# Single-domain antibody edits against a Ref family nuclease

The target was a Ref family recombination enhancement nuclease from Alphaproteobacteria.

Target sequence: MNKPLRRTPMRRKSKKRAAREASPEGREDAEYLAKVHNLPCVICEGFGMTQNSPTEAHHVKSGRFGKDRTPDKMAIPLCHSHHNKLRPYPGDEDKIGYHNAQATWESLYGEDHEYSAATRDRIERMMF

Starting nanobody, numbered sequentially: EVQLVESGGGLVQAGGSLRLSCVASGIDISSDIMAWYRQPPGNERDWVATINRDKPYYADSVKGRFTVSRDNAKNTLYLQMNSLEPEDTATYYCWDLLFLIWGQGTLVTVSS

Co-folded model of the target and the binder:
Amino acid sequence: MNKPLRRTPMRRKSKKRAAREASPEGREDAEYLAKVHNLPCVICEGFGMTQNSPTEAHHVKSGRFGKDRTPDKMAIPLCHSHHNKLRPYPGDEDKIGYHNAQATWESLYGEDHEYSAATRDRIERMMF
Amino acid sequence: EVQLVESGGGLVQAGGSLRLSCVASGIDISSDIMAWYRQPPGNERDWVATINRDKPYYADSVKGRFTVSRDNAKNTLYLQMNSLEPEDTATYYCWDLLFLIWGQGTLVTVSS
Repeated sequence: MNKPLRRTPMRRKSKKRAAREASPEGREDAEYLAKVHNLPCVICEGFGMTQNSPTEAHHVKSGRFGKDRTPDKMAIPLCHSHHNKLRPYPGDEDKIGYHNAQATWESLYGEDHEYSAATRDRIERMMF
Repeated sequence: EVQLVESGGGLVQAGGSLRLSCVASGIDISSDIMAWYRQPPGNERDWVATINRDKPYYADSVKGRFTVSRDNAKNTLYLQMNSLEPEDTATYYCWDLLFLIWGQGTLVTVSS
């Protein structure tokens, strides 16, 4: 009883998921998400707020009406305080996180999916 | 070259109206998220209004008095300002979220 338990891998990928991640499409999606993380928060920029927390990629929800996983190329840049506010950042006391209070967020800023097209256009222009 | 050019500012009496224009060149703004900001004398820049496609959003201080719109055929963003108050005195700026660019601003002065 003194042997340590054998460590199980944290997770196993399905064959389909592993193949997709290695594909040109999967690499394109990963590059897209990386670029989203480097953009300013669309709410901070669009509504004249100082961004005090890092940008996160938010996979939009309202355009799917609660369906399956949102495509990576629908993701939008939200700072932590506008995305899922789990830790405080000074100056962000009045910011509303999407996942913390979706109805309030939508009343202030509109539906999240409405920002996806502008995000894609911006990333495409960054290409060259 | 991408440019935003604001116009339509001036001196107006309280209770009056003005319409600001922001003409874009070098880009098509018809699908862009566009905004109006203002900077009162001696103060920080304040958000006024944002338009995303056909959906407008307003700061509480201007709701019901200001209307943001765009004319895609003229590639122009508008701000209709009604029931103007002295507190609306500011330089007004147009902002394109996609390109992160500002215009030069147009001064609005509202007298008592």

Structures and outcomes alike were computed rather than measured, with each effect judged by the score of a predicted interface.

## CDR1, CDR2 and the end of CDR3

The first step combined Ile33Trp/Phe99Tyr. In CDR1, Ile33 had rested against target Tyr115, while Phe99 in CDR3 grazed target Arg125. By the score, the variant was inferior to the starting nanobody, which remained the working design. It could not be placed reliably on the target. Tryptophan may have been too bulky at position 33, but the two edits were not separated.

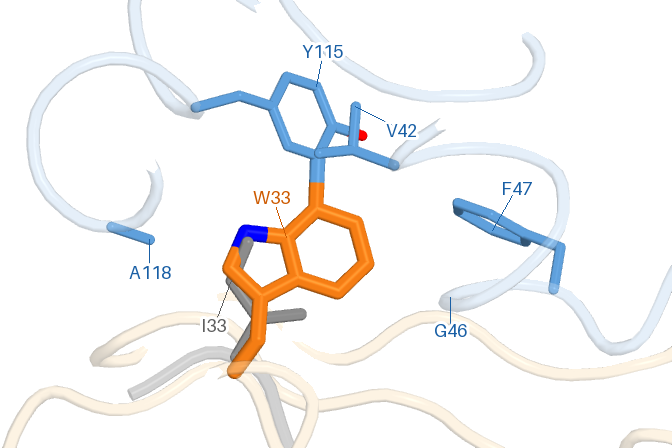
Ile33Trp near target Gly46, Phe47 and Tyr115, with the old side chain gray, the new one orange and target residues blue. Dashes in these pictures mark polar contacts in a single prediction; the text counts only contacts that most of the models share.

Next came Asn52Trp, at a CDR2 residue that lightly brushed target Glu114 and Tyr115. This variant was also inferior by the score, and its position on the target was uncertain. A large indole may have been hard to accommodate where a small amide had sat.

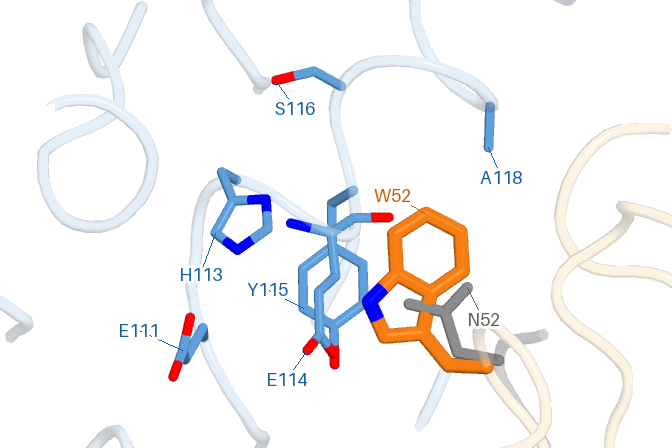
Asn52Trp, overlaid on the earlier pose, near target Glu114 and Tyr115.

Asn52His/Lys55Gly changed the same asparagine together with a CDR2 lysine that had no consistent target contact. The score rated the pair inferior, and no dependable binding mode emerged. Either the ring at position 52 or the added flexibility of glycine could have been responsible.

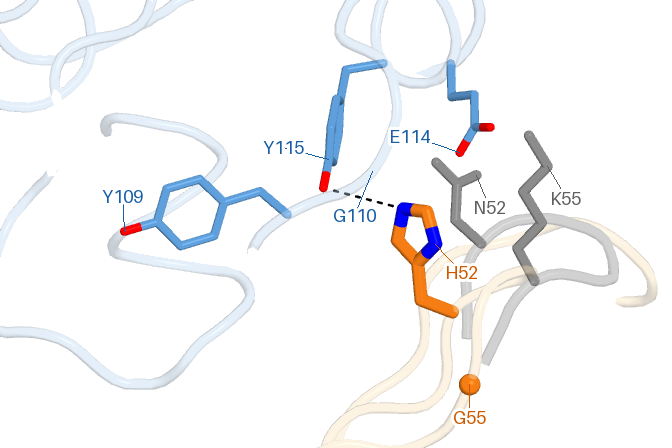
Asn52His/Lys55Gly near target Tyr109, Gly110, Glu114 and Tyr115.

Leu100Asn replaced a CDR3 leucine that lay against target Arg122. The result was far superior by the score and became the working design. Asn100 sat against target Ala118 instead. With the target's charged Asp121 and Arg122 close by, a short polar side chain probably suited this stretch of helix better than a hydrophobic one.

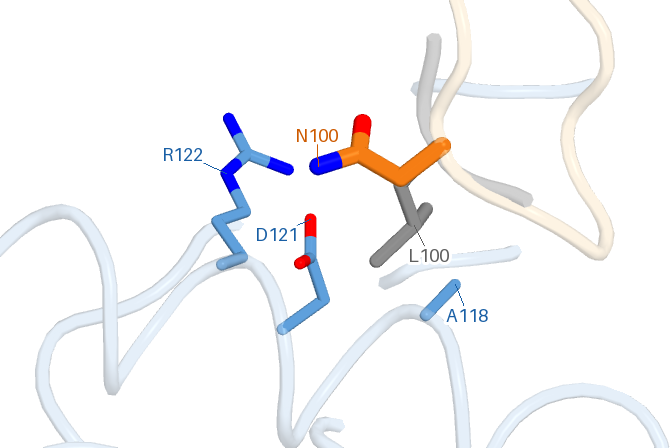
Leu100Asn, with the old binder overlaid on the new pose, near target Ala118, Asp121 and Arg122.

## CDR2 and its partners on the target

Asn52Trp was then tried in this new background, where Asn52 formed a hydrogen bond to the backbone of target Leu108. It scored as inferior to the working design. Trp52 spread across target Ser107, Leu108, Tyr109 and Gly110, but the hydrogen bond was gone. The broader contact apparently did not make up for a well-placed polar one.

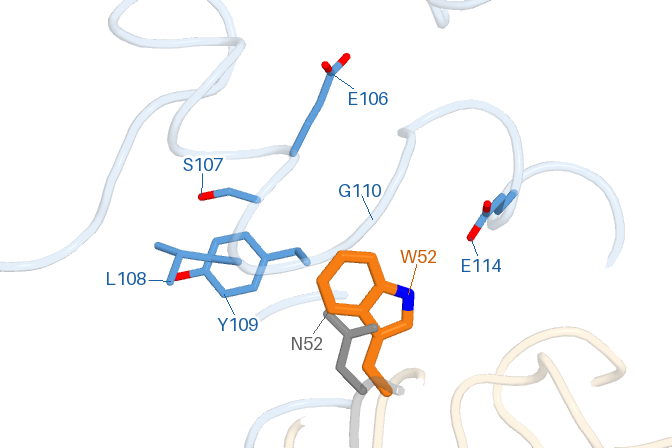
Asn52Trp beside target Ser107, Leu108, Tyr109 and Gly110.

In Thr50Ile/Asn100Ile, two polar residues became hydrophobic. Thr50 in CDR2 had hydrogen-bonded to the backbone of target Gly46 and leaned on target Phe47, and Asn100 had touched target Ala118. The variant was far inferior by the score and had no reliable placement. Isoleucine cannot supply threonine's hydroxyl, and it also restored hydrophobic character at position 100, so both edits were plausible causes.

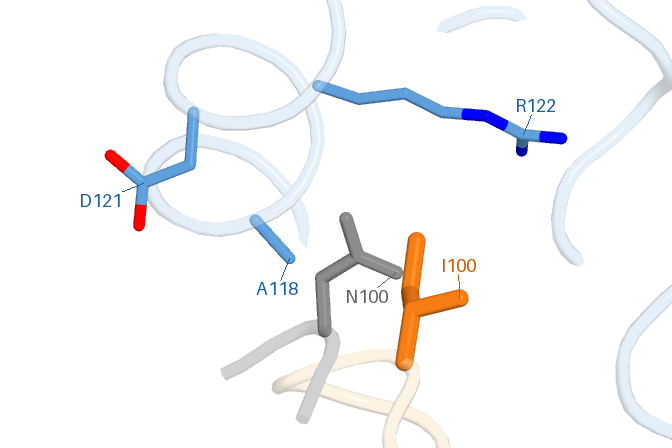
Asn100Ile near target Ala118, Asp121 and Arg122.

Asn52Tyr/Phe99Tyr altered the asparagine bonded to target Leu108 and a phenylalanine that only skimmed target Ala118. The score placed this pair as inferior. Tyr52 lay on target Tyr109 and Gly110 without the backbone bond, while Tyr99 made slight contact with target Ala118 and Asp121. The loss resembled that with tryptophan alone, suggesting that position 52 was again involved.

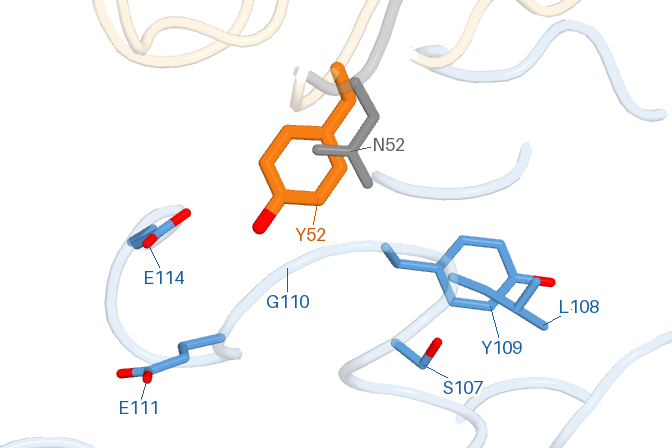
Asn52Tyr beside target Leu108, Tyr109 and Gly110.

## The patch around target Glu45, Gly46 and Phe47

Trp95Lys put a positive charge in place of a CDR3 tryptophan that lay against target Glu45. It proved inferior by the score. Lys95 scarcely reached the glutamate, although binder Lys55 gained a hydrogen bond to target Ser107. A thin, flexible chain probably could not replace the indole's broad surface, even beside an opposite charge.

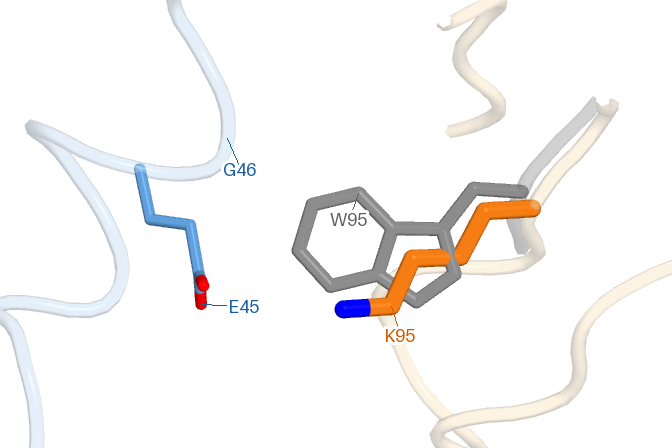
Trp95Lys beside target Glu45 and Gly46.

Trp95Phe offered a smaller aromatic ring at the same contact with target Glu45. By the score, this variant was far inferior. Phe95 kept no consistent contact with the target, which suggested that tryptophan's reach mattered as well as its aromatic character. The contacts did not explain why phenylalanine fared worse than lysine.

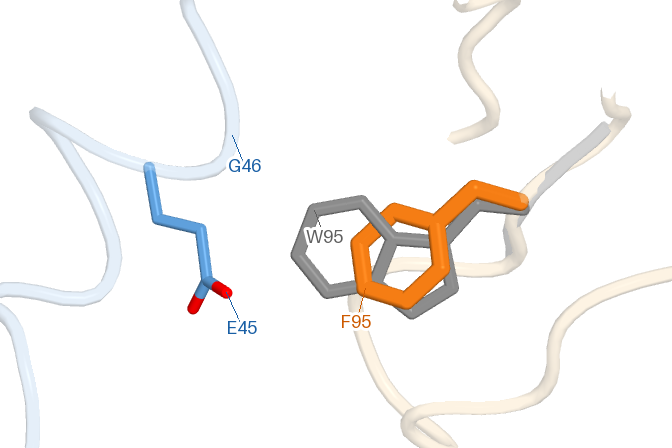
Trp95Phe beside target Glu45 and Gly46.

The next step was Thr50Ile/Leu98Tyr. Thr50 had engaged target Gly46 and Phe47, and Leu98 in CDR3 had nestled against target Glu114 and Tyr115. The outcome was far inferior by the score, with no convincing arrangement of the complex. Both variants carrying Ile50 had now lost heavily, pointing to the missing hydroxyl, although a cost from the larger Tyr98 could not be excluded.

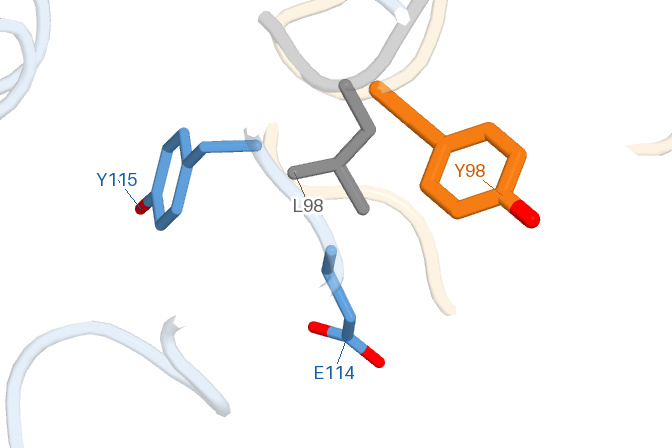
Leu98Tyr, overlaid on the earlier pose, near target Glu114 and Tyr115.

Ile33Met lengthened a side chain that, in the working design, rested on target Phe47. The score judged it inferior. Met33 reached target Gly46, Phe47 and Tyr115, and the nanobody shifted. Binder Asn52, Tyr57 and Leu97 gained contacts with target Tyr115, Tyr109 and Glu45, respectively. However, binder Thr50 lost touch with target Phe47, and binder Tyr57 lost its hydrogen bond to the target Leu108 backbone. The longer chain seemed to displace CDR2 from a more favorable seat.

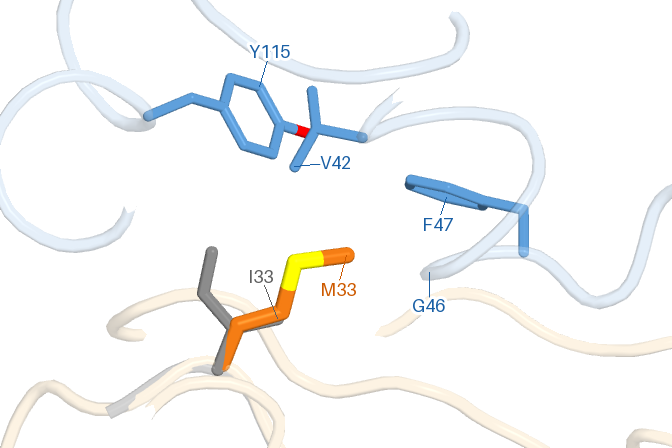
Ile33Met, with the old binder overlaid on the new pose, near target Gly46, Phe47 and Tyr115.

Leu97Lys/Leu98Asp introduced two charges into CDR3, where Leu97 had covered target Gly46 and Leu98 had met target Glu114 and Tyr115. The pair was far inferior by the score and could not be positioned with confidence. Lysine may have been costly to bury against the target's helix, and aspartate may have been too short to replace leucine's packing. Their separate effects were unknown.

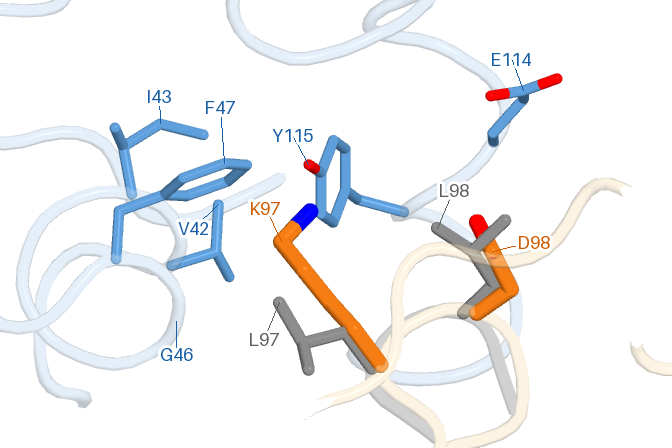
Leu97Lys/Leu98Asp, overlaid on the earlier pose, near target Gly46, Phe47, Glu114 and Tyr115.

With Ile33His, a polar ring replaced the aliphatic side chain on target Phe47. The score ranked it far inferior, and the prediction settled on no reliable pose. Together with the tryptophan and methionine variants, this suggested a tight hydrophobic site with little tolerance for rings or extra length.

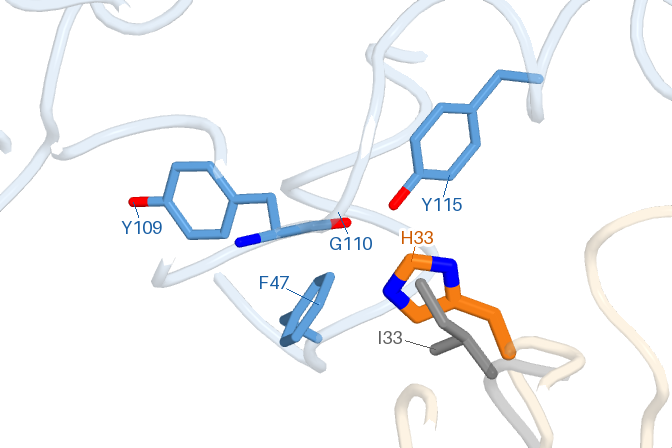
Ile33His near target Phe47, Tyr109 and Tyr115.

## CDR3 and the neighboring loops

Leu97Val shortened the residue lying over target Gly46. This edit was superior by the score and joined Asn100 in the working design. Val97 touched both Gly46 and Tyr115 of the target. Elsewhere, binder Lys55 gained a hydrogen bond to the target Ser107 backbone, and binder Phe99 settled against target Ala117. The compact side chain may have allowed a closer fit while keeping the contact hydrophobic.

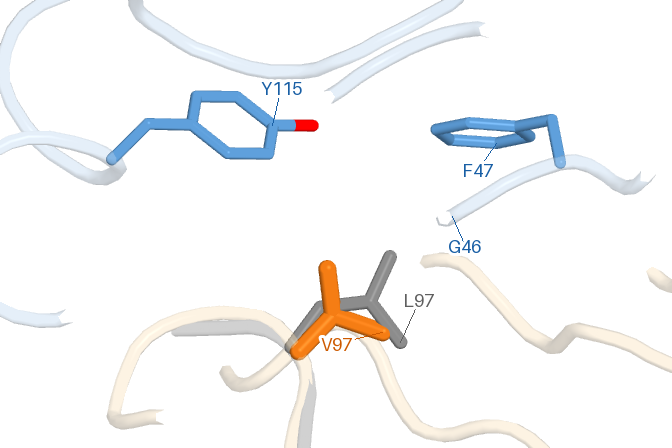
Leu97Val beside target Gly46, Phe47 and Tyr115.

Trp95Arg replaced the tryptophan, which by then covered both Glu45 and Gly46 of the target. The variant came out far inferior by the score. Arg95 packed against Glu45 and formed a salt bridge with it, but the nanobody moved. Binder Ile33 and Asn52 picked up target Tyr115, and binder Arg53 met target Glu114. Meanwhile, binder Ile33 and Thr50 both left target Phe47, and binder Asn52 lost its bond to target Leu108. The indole probably helped seat the whole interface in a way the ion pair could not.

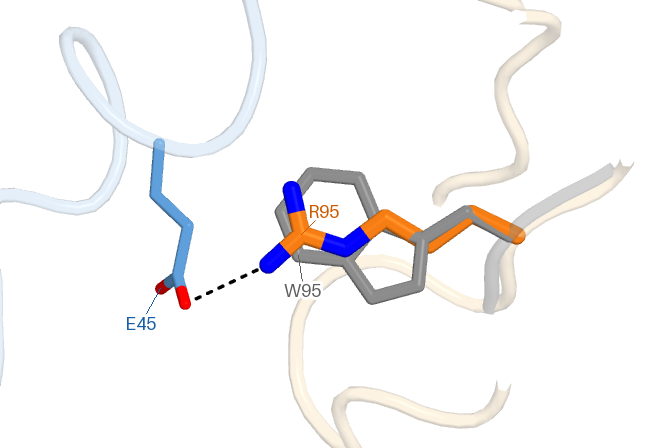
Trp95Arg, with the old binder overlaid on the new pose, beside target Glu45.

Tyr57Trp/Leu98Glu spanned two loops. Tyr57 in CDR2 had lain on target Phe47 and hydrogen-bonded to the target Leu108 backbone. Leu98 had touched target Glu114 and Tyr115, with a main-chain hydrogen bond to target Ala118. The pair was comparable by the score, and the working design was unchanged. Trp57 contacted Phe47 and Leu108 but lacked the hydrogen bond. Glu98 kept the main-chain bond and still met Glu114, despite their like charges, while binder Ile33 took up contact with Tyr115. Both edits may have been tolerated, or their effects may have cancelled.

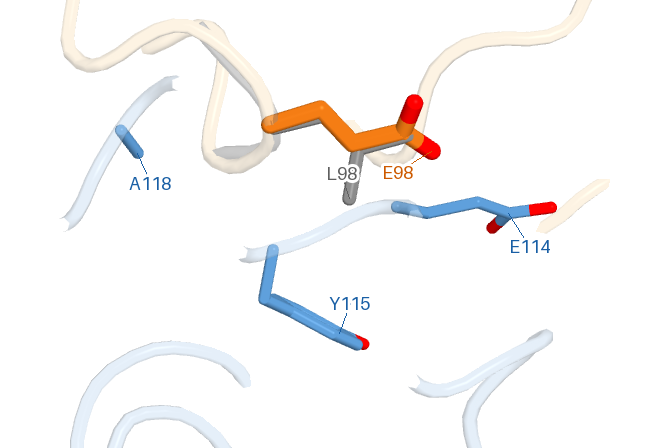
Leu98Glu beside target Glu114, Tyr115 and Ala118.

Ile33Val/Phe99Arg trimmed the isoleucine on target Phe47 and replaced the phenylalanine on target Ala117. The score found this variant superior, and both edits were carried forward. Val33 still rested on Phe47, whereas Arg99 only grazed target Ala118. Valine fitted the idea of a tight hydrophobic site, and arginine may have suited a position at the edge of the interface. Neither the contacts nor a single-edit variant showed which produced the gain.

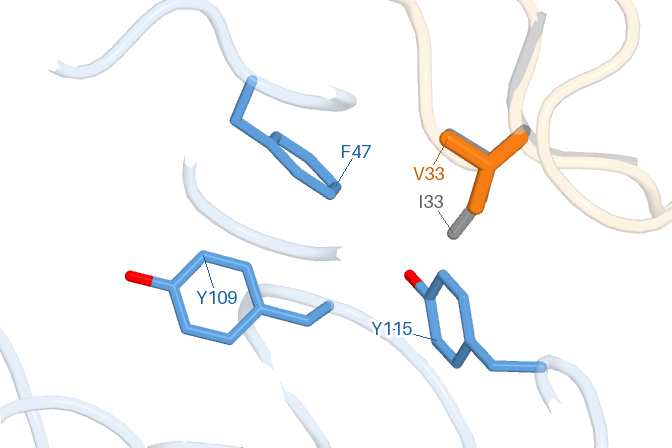
Ile33Val near target Phe47, Tyr109 and Tyr115.

Thr50Trp placed a large aromatic group where threonine had bonded to the target Gly46 backbone and touched target Phe47. It was far inferior by the score, leaving no trustworthy pose. Like isoleucine, tryptophan lacked the hydroxyl, and its bulk probably crowded this close approach to the target.

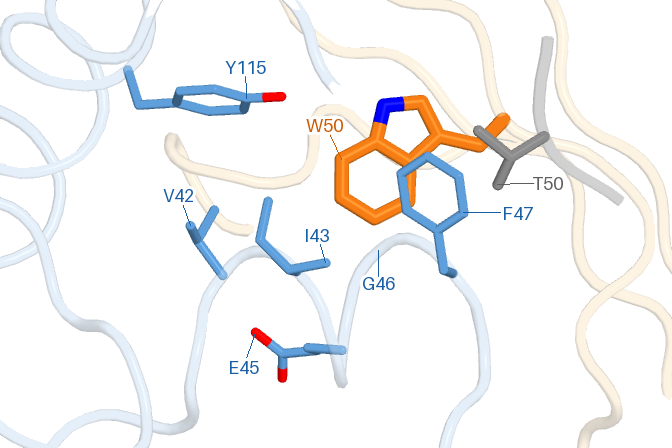
Thr50Trp near target Glu45, Gly46, Phe47 and Tyr115.

## The complete interface

The best design carried Ile33Val/Leu97Val/Phe99Arg/Leu100Asn. It was far superior to the starting nanobody by the score, and its interface was predicted with confidence.

Final sequence: EVQLVESGGGLVQAGGSLRLSCVASGIDISSDVMAWYRQPPGNERDWVATINRDKPYYADSVKGRFTVSRDNAKNTLYLQMNSLEPEDTATYYCWDVLRNIWGQGTLVTVSS

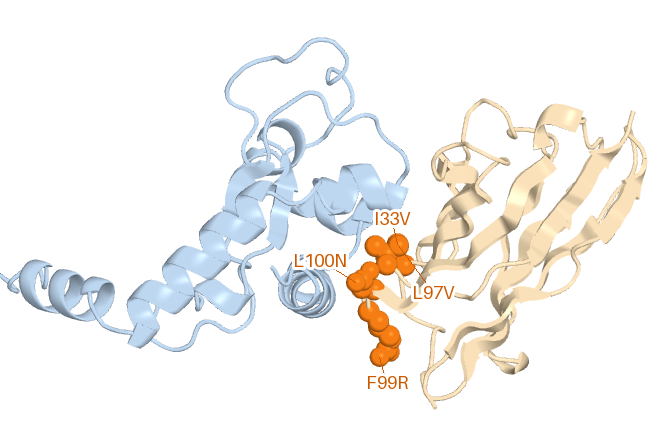
The whole final complex, with the target pale blue, the nanobody pale orange and the side chains that differ from the start as orange spheres.

The predictions favored a binder that closely surrounded target Phe47, using Val33, Trp47, Thr50, Asn52 and Tyr57. Around that center lay hydrogen bonds to the target's backbone: binder Tyr37 to Glu45, Thr50 to Gly46, Lys55 to Ser107, and both Asn52 and Tyr57 to Leu108. Small polar side chains were preferred at binder positions 50 and 52, while position 57 accepted another aromatic in a paired edit. The framework residues Tyr37 and Trp47 were never varied.

In CDR3, the predictions favored tryptophan at position 95 against target Glu45 and a compact hydrophobe at 97 between target Gly46 and Tyr115. Binder Leu98 supplied packing on target Glu114 and Tyr115 and a main-chain bond to Ala118, though its side chain seemed less strictly required. Position 99 was peripheral and accommodated arginine. Position 100 favored a short polar residue, and in the final model Asn100 touched target Ala118 and hydrogen-bonded to target Asp121.

The changes to avoid, on these predictions, were rings or longer chains at binder position 33, hydrophobic replacements at 50, aromatics at 52, the charged pair at 97 and 98, and exchanging Trp95 for a smaller ring or a positive charge. New contacts, even a salt bridge, did not pay when they came at the expense of the fit around target Phe47 and the bonds to its neighboring backbone.